How does a small protein grip a surface that is partly oily and partly charged? That is the problem at this site on endodeoxyribonuclease RusA from Gammaproteobacteria, where a strand, a helix and nearby loops place hydrophobic side chains among acidic ones. Burying the first kind is usually favorable, while taking the second out of water has a cost.

The target sequence: MTGKPHRLVIEVYGIPGPQGSKRFVGMRGGRGVMVESSAKVKPWREAVKWAAREAMASVGMTGPLDGPLRVRLTFTLPKPKSAPKTRVTYPDRKPDGSKLQRSTEDALTDAGVWADDARVVEWIGAKRFPNEGDGALDAPGVRIVVEVMA

The starting minibinder, 91 residues long: MVKGKKMSEEDQKLIGKRLKEAVENSKEKITTRELNKLAYKLAKEVAKKQGREIEILPSIIYEKDGKTIIDYRILLTGYEEPAKIQVIIPN

Backbone model:
């Protein structure tokens, strides 16, 4: 593999969104100890960053994608039990698509998918329920497609 | 829920075997979407037997040597590290 790919596809199953969480690692002298642990898979942004780094390594990328980029983020969110089971409906409540997109794109930047998010000239975001619409997964998560436009 | 380092080798091999069988036994070329759906279903089955949930399941899809390769990482609640499983879809 000698060149950069024109297209990078990443799928992550899990409830999308920024999720800060306290991490408990044990007791020390009768007190709970809270530390960062690199051995644990972290909230959503850390999962996306890990997946992006693995994708880059797997395709032999030696550096970030160049040129103008298009990023497509299709978030799949849990469908409420009250929603119609057979008819396509849309997740028009929280979480906000823009906040999901920002969290996810920050993770792609941290992973080194692009040198600078200024390289992204098209942003295509969607929120879907499972199995409903282009790019939707069959369970909560995200499908990420990064394409070199030039 | 019992905490641990990672999914047992036995569970990892079971999931990998089932995914490989799905690729090999498909009369038509299995799609990456179909395989990802099966991977999620299998991980969910393992998780339920242990009183766990899927925390994340990244899938990374790429082409190498004319073949489609999918790398799965499966993290269930209570484990510290994800299990790694690779599946190759032949031409």
């Amino acid at each position: 593999m000698t060149g950069k790919p024109h297209r990078l596809v990443i799928e992550v199953y899990g409830i999308p969104g920024p999720q800060g969480s306290k991490r408990f690692v044990g007791m020390r002298g009768g007190r709970g100890v809270m530390v960062e642990s690199s051995a644990k898979v972290k909230p959503w942004r850390e999962a996306v960053k890990w997946a992006a780094r693995e994708a880059m390594a797997s395709v032999g990328m030696t550096g970030p994608l160049d040129g103008p980029l298009r990023v497509r983020l299709t978030f799949t969110l849990p469908k409420p039990k009250s929603a119609p089971k057979t008819r396509v409906t849309y997740p028009d409540r929280k979480p906000d698509g823009s906040k999901l997109q920002r969290s996810t794109e920050d993770a792609l930047t941290d992973a080194g998918v692009w040198a600078d998010d200024a390289r992204v000239v098209e942003w295509i975001g969607a929120k879907r329920f499972p199995n409903e619409g282009d790019g939707a997964l069959d369970a909560p998560g995200v499908r990420i497609v990064v394409e070199v436009m030039a | 829920m019992v905490k641990g380092k990672k999914m047992s080798e036995e569970d990892q091999k079971l999931i990998g075997k089932r995914l490989k069988e799905a690729v090999e036994n498909s009369k038509e070329k299995i799609t990456t979407r179909e395989l990802n759906k099966l991977a999620y279903k299998l991980a969910k089955e393992v998780a339920k037997k242990q009183g766990r949930e899927i925390e994340i399941l990244p899938s990374i899809i790429y082409e190498k040597d004319g073949k489609t390769i999918i790398d799965y990482r499966i993290l269930l609640t209570g484990y510290e590290e994800p299990a790694k499983i690779q599946v190759i879809i032949p031409n």

Every structure and outcome here is computed, and none has been tested by experiment. Each round mutates the best binder so far, which we call the working design.

Is the K37R variant worse at binding than the starting design?

Prediction: No, they are comparable. The mutation keeps a positive charge on the binder's second helix. Neither version settles into a reliable pose, and the start remains the working design.

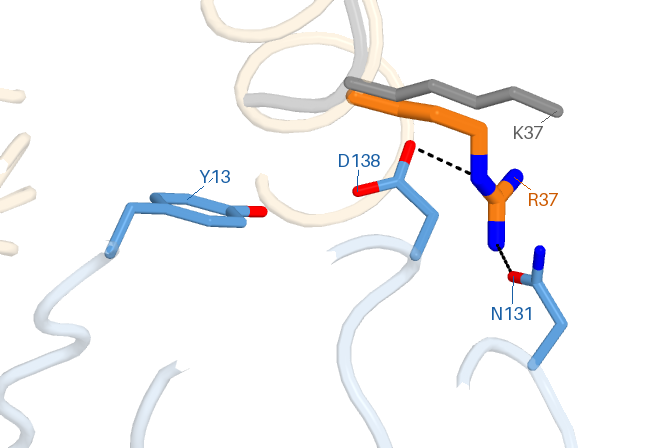
K37R, with the old side chain in gray, the new one in orange, and target residues Y13, N131 and D138 in blue. These views use one predicted model apiece and draw its polar contacts as dashes; the text follows the consensus of the predictions, so the two can differ.

How does a variant with E63Q and R73K compare with the working design?

Prediction: It binds about equally. The binder's first strand loses an acid and its second trades one base for another. There are no trustworthy contacts to interpret, and neither mutation is kept.

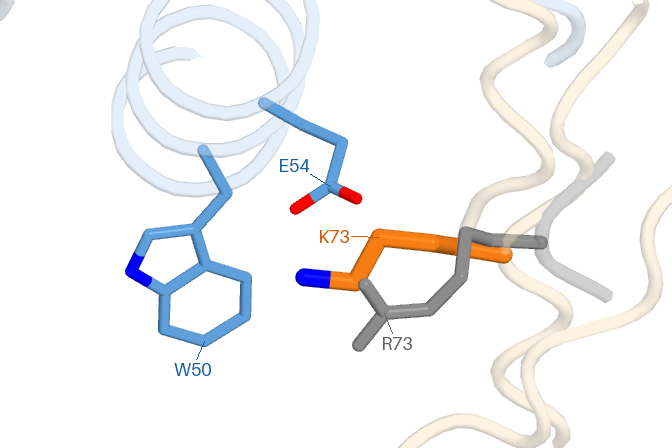
R73K with target residues W50 and E54.

What affinity change should we expect from P58K?

Prediction: A decrease. Lysine gives the binder's first strand a backbone NH that proline lacks, but it also brings a charge. With the pose uncertain, the cause stays open, and the working design stands.

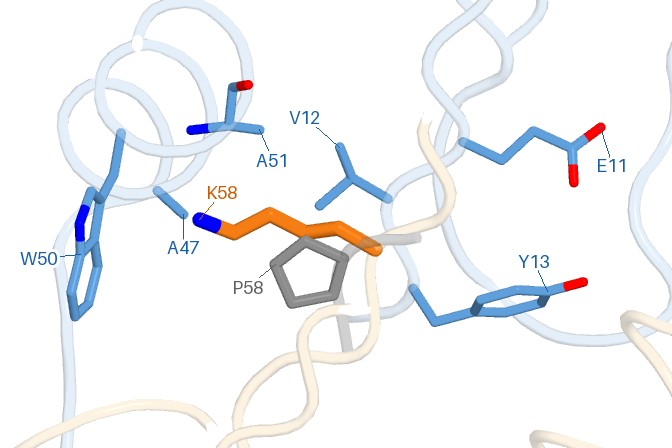
P58K with target residues V12, A47, W50 and A51.

Does a variant with R33W, S59K and Y62T hold the target more tightly?

Prediction: Seemingly not; its grip loosens. The second helix and first strand change together, and without a dependable pose we cannot assign blame. All three are dropped.

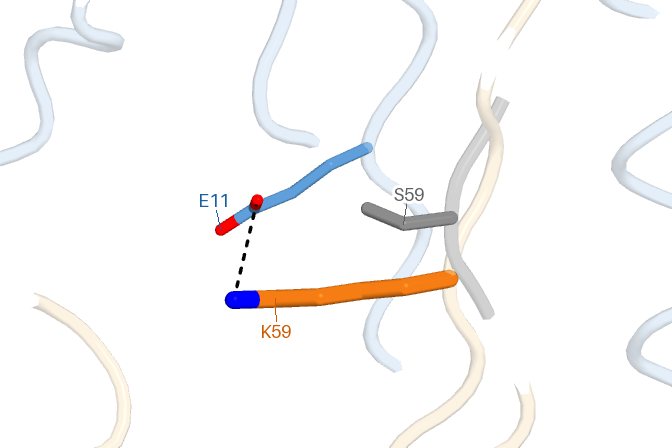
S59K with target residue E11.

Is the combination of R33A and R73N worse at binding?

Prediction: No, it is about level. Removing arginines from the second helix and second strand leaves the binder's placement unresolved, so we learn little about either. Neither mutation goes forward.

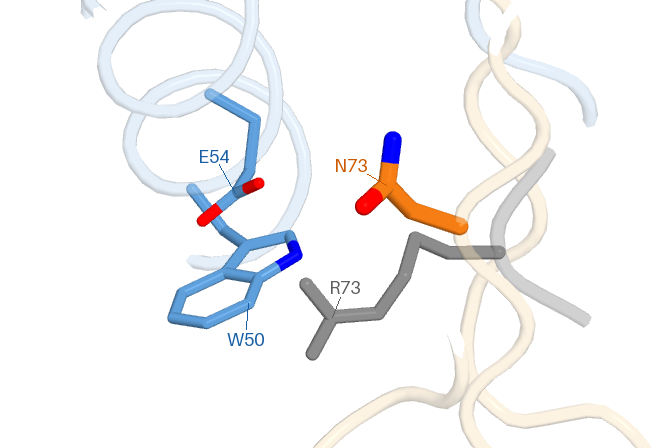
R73N with target residues W50 and E54.

How does R73F alone bind, relative to the working design?

Prediction: Much the same. An aromatic ring replaces a charge on the second strand, still without convincing docking. We keep the starting sequence.

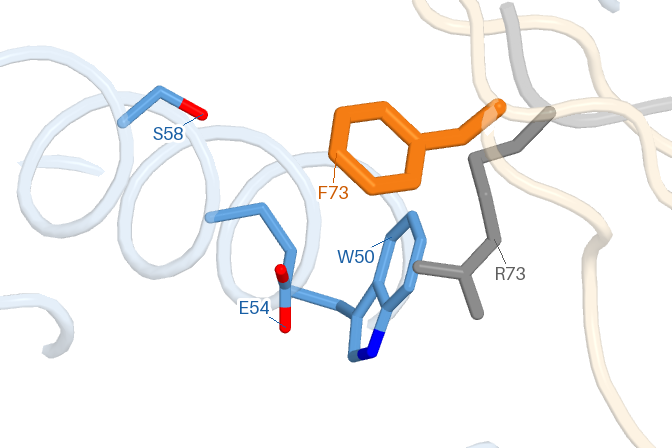
R73F with target residues W50, E54 and S58.

What happens to affinity with N36D, K37E and E81K?

Prediction: It falls. The second helix becomes more negative while a loop charge reverses. Repulsion from the target's acids is conceivable, but no reliable contacts support that, and the set is discarded.

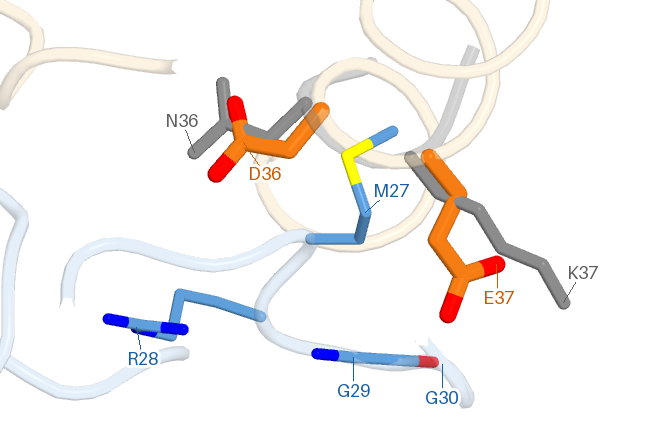
K37E and N36D with target residues M27, R28, G29 and G30, the old binder overlaid on the new pose.

Does P58I tighten the binder's hold?

Prediction: Seemingly yes, by a large margin. A well-defined pose appears, with I58 nestled against target V12, W50, A51 and E54. Around it, the binder's first strand pairs with the target's strand: L57, S59 and I61 form backbone hydrogen bonds to target Y13, E11 and V9, respectively.

Removing proline plausibly helps that pairing, but lysine removes it too and fares worse. We can infer that this largely hydrophobic spot also calls for a nonpolar side chain. The P58I variant becomes the working design.

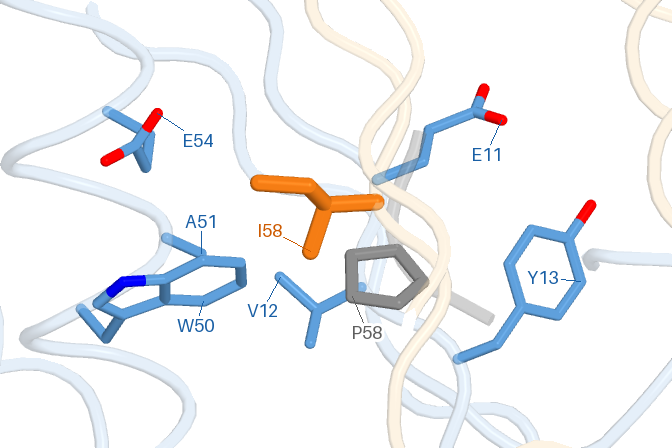
P58I with target residues V12, W50, A51 and E54.

Is a variant with Q50N, L57M and I70V worse at binding?

Prediction: No, it is better. On the first strand, M57 preserves leucine's backbone bond and packing with target Y13. Binder positions 50, on the second helix, and 70, on the second strand, make no lasting target contact before or after. Binder I56 gains contact with target V12, which may contribute, but no single mutation can claim the improvement. All three are carried forward.

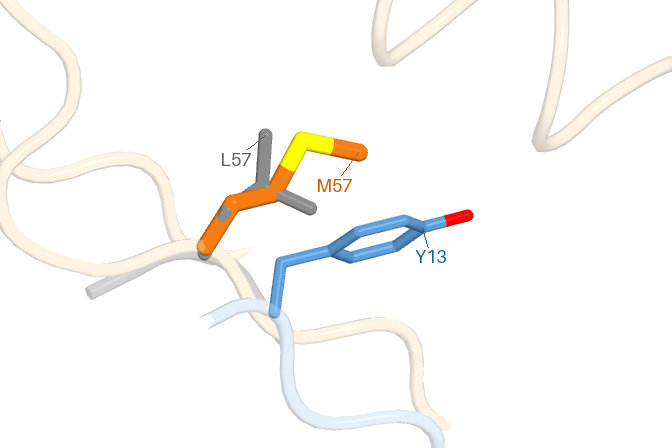
L57M with target residue Y13.

How does binding compare after R33Y, S59K and L75M?

Prediction: It is far weaker. On the second helix, R33 forms salt bridges with target E11 and D138 and rests against L137; tyrosine exchanges these for a hydrogen bond to target N131. K59 keeps its backbone bond to target E11 and adds packing and a salt bridge there, while binder N36 loses its hydrogen bond to that acid. On the second strand, L75M gives up a glancing contact with target M34.

The pose shifts as well. Disrupting the polar network around the target's acids is a plausible cause, though this round cannot separate the mutations. None is kept.

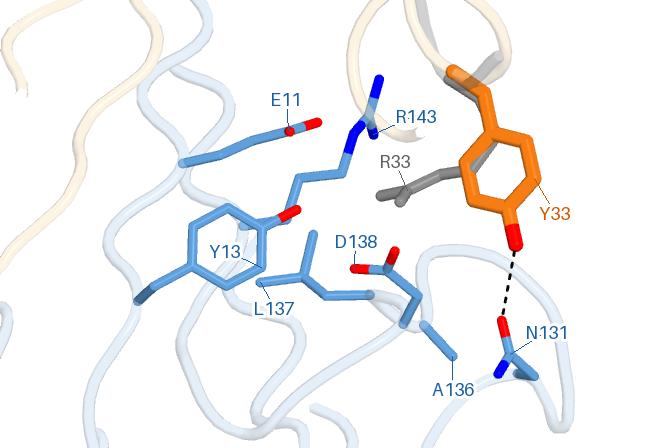
R33Y with target residues E11, N131, L137 and D138.

What is the expected affinity change for I60F?

Prediction: A decrease. This first-strand isoleucine lies against target E54, A55 and S58, and phenylalanine reaches target I10 as well. But the binder moves, its Y62 losing a hydrogen bond to the backbone of target S58 and its D71 losing packing against that serine. The ring seems too bulky to fit without disturbing its neighbors, so isoleucine stays.

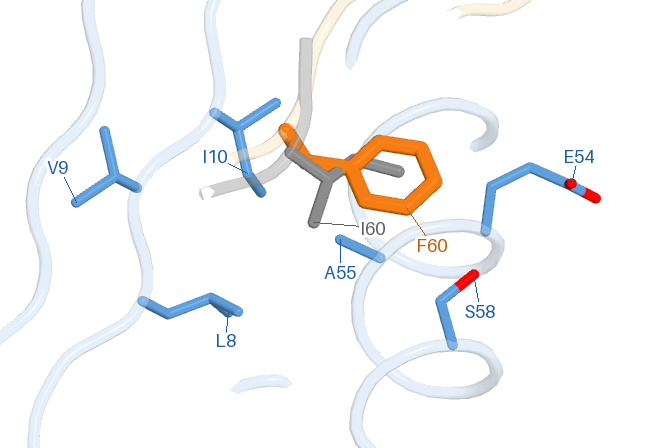
I60F with target residues I10, E54, A55 and S58.

Does K37R, made in the present working design, give a tighter hold?

Prediction: Seemingly not; the grip stays similar. Lysine and arginine both lean on target D138, so the larger charged group appears to add nothing. We retain lysine.

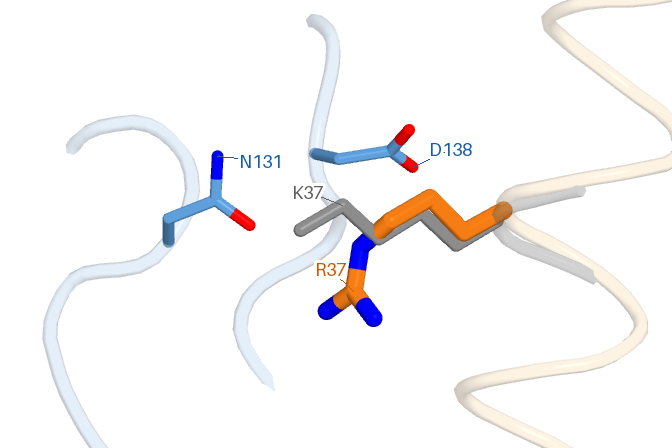
K37R with target residues N131 and D138.

Is I61V worse at binding than the working design?

Prediction: Yes, worse. Valine maintains the first strand's backbone bond to target V9 but, one carbon smaller, no longer packs against it. Binder R33 also loses its salt bridge to target D138. Side-chain reach apparently matters alongside strand pairing, and I61 remains.

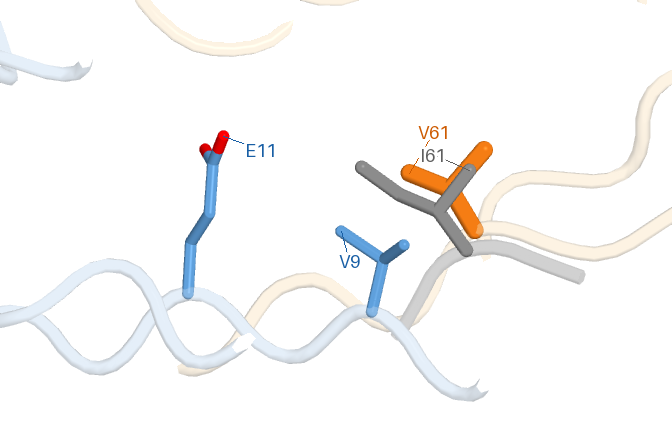
I61V with target residues V9 and E11.

How does a variant with K20R and I58A compare?

Prediction: It binds more tightly. Position 20, on the binder's first helix, has no persistent target contact with either residue. A58 touches only target A51, giving up V12, W50 and E54. As the pose adjusts, binder I56 loses contact with target V12, and binder I60 with target E54 and S58.

These losses do not explain the gain. Alanine, still nonpolar and still offering a backbone NH, may let the strand seat more comfortably, but K20R could also contribute. Both join the working design.

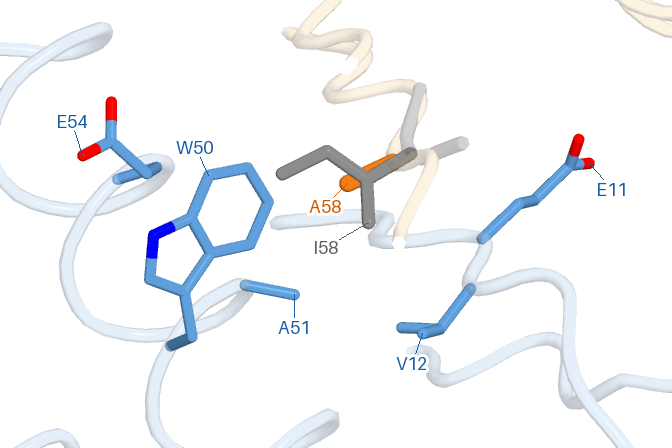
I58A with target residues V12, W50, A51 and E54.

What change in affinity follows from S59G, D71N and R73F?

Prediction: A large decrease. G59 retains the backbone bond to target E11, though glycine tends to destabilize strands. On the second strand, N71 still hydrogen-bonds to target S58 but stops packing against it. F73 stays against target W50 and E54 but cannot form arginine's salt bridge to E54.

Elsewhere, binder A58 leaves target A51, while binder K84 gains a salt bridge to target E54 and binder Y62 gains packing with target S58, apparently without compensating. Any of the mutations could be responsible; the earlier neutral R73F round lacks a reliable pose and cannot settle it. All are rejected.

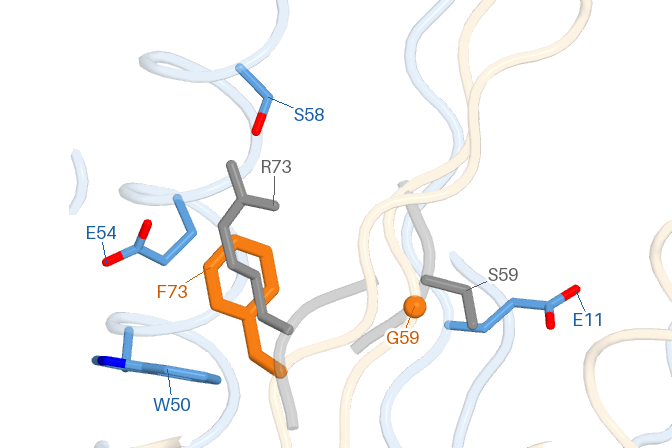
R73F and S59G with target residues E11, W50, E54 and S58.

The best design overall carries K20R, Q50N, L57M, P58A and I70V, and is predicted to bind far better than the start, with a confidently modelled interface.

Its sequence: MVKGKKMSEEDQKLIGKRLREAVENSKEKITTRELNKLAYKLAKEVAKKNGREIEIMASIIYEKDGKTIVDYRILLTGYEEPAKIQVIIPN

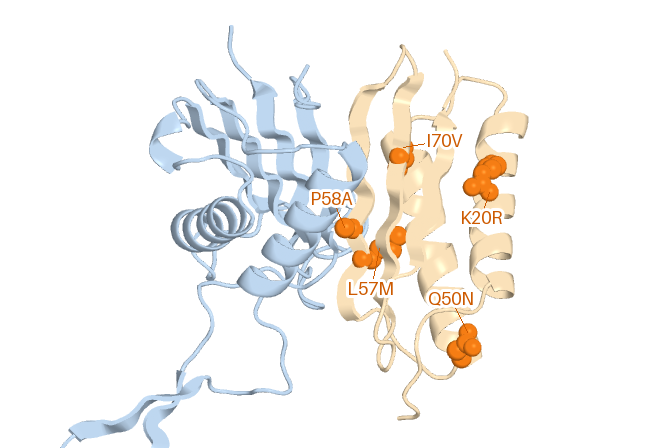
The final complex, with the target in pale blue, the binder in pale orange, and side chains that differ from the start as orange spheres.

So what does this target want? The predictions favor a binder strand whose positions 57, 59 and 61 pair with the backbone of target Y13, E11 and V9. Along it, they favor a nonpolar residue at 58, alanine in the best design, and isoleucines at 60 and 61 against target A55 and V9.

Around that strand, binder I56 and P82 cover target W50, binder R73 pairs with target E54, and binder Y62 and D71 hydrogen-bond to target S58. Binder E55 bridges to target K42. From the second helix, R33, N36, K37 and Y40 meet target L137, E11, D138 and Y13, respectively.

The predictions disfavor proline or lysine at binder position 58, phenylalanine at 60 and valine at 61. Less certainly, because those mutations come in groups, they favor keeping serine at 59 and preserving the charged and polar side chains at 33, 36, 71 and 73.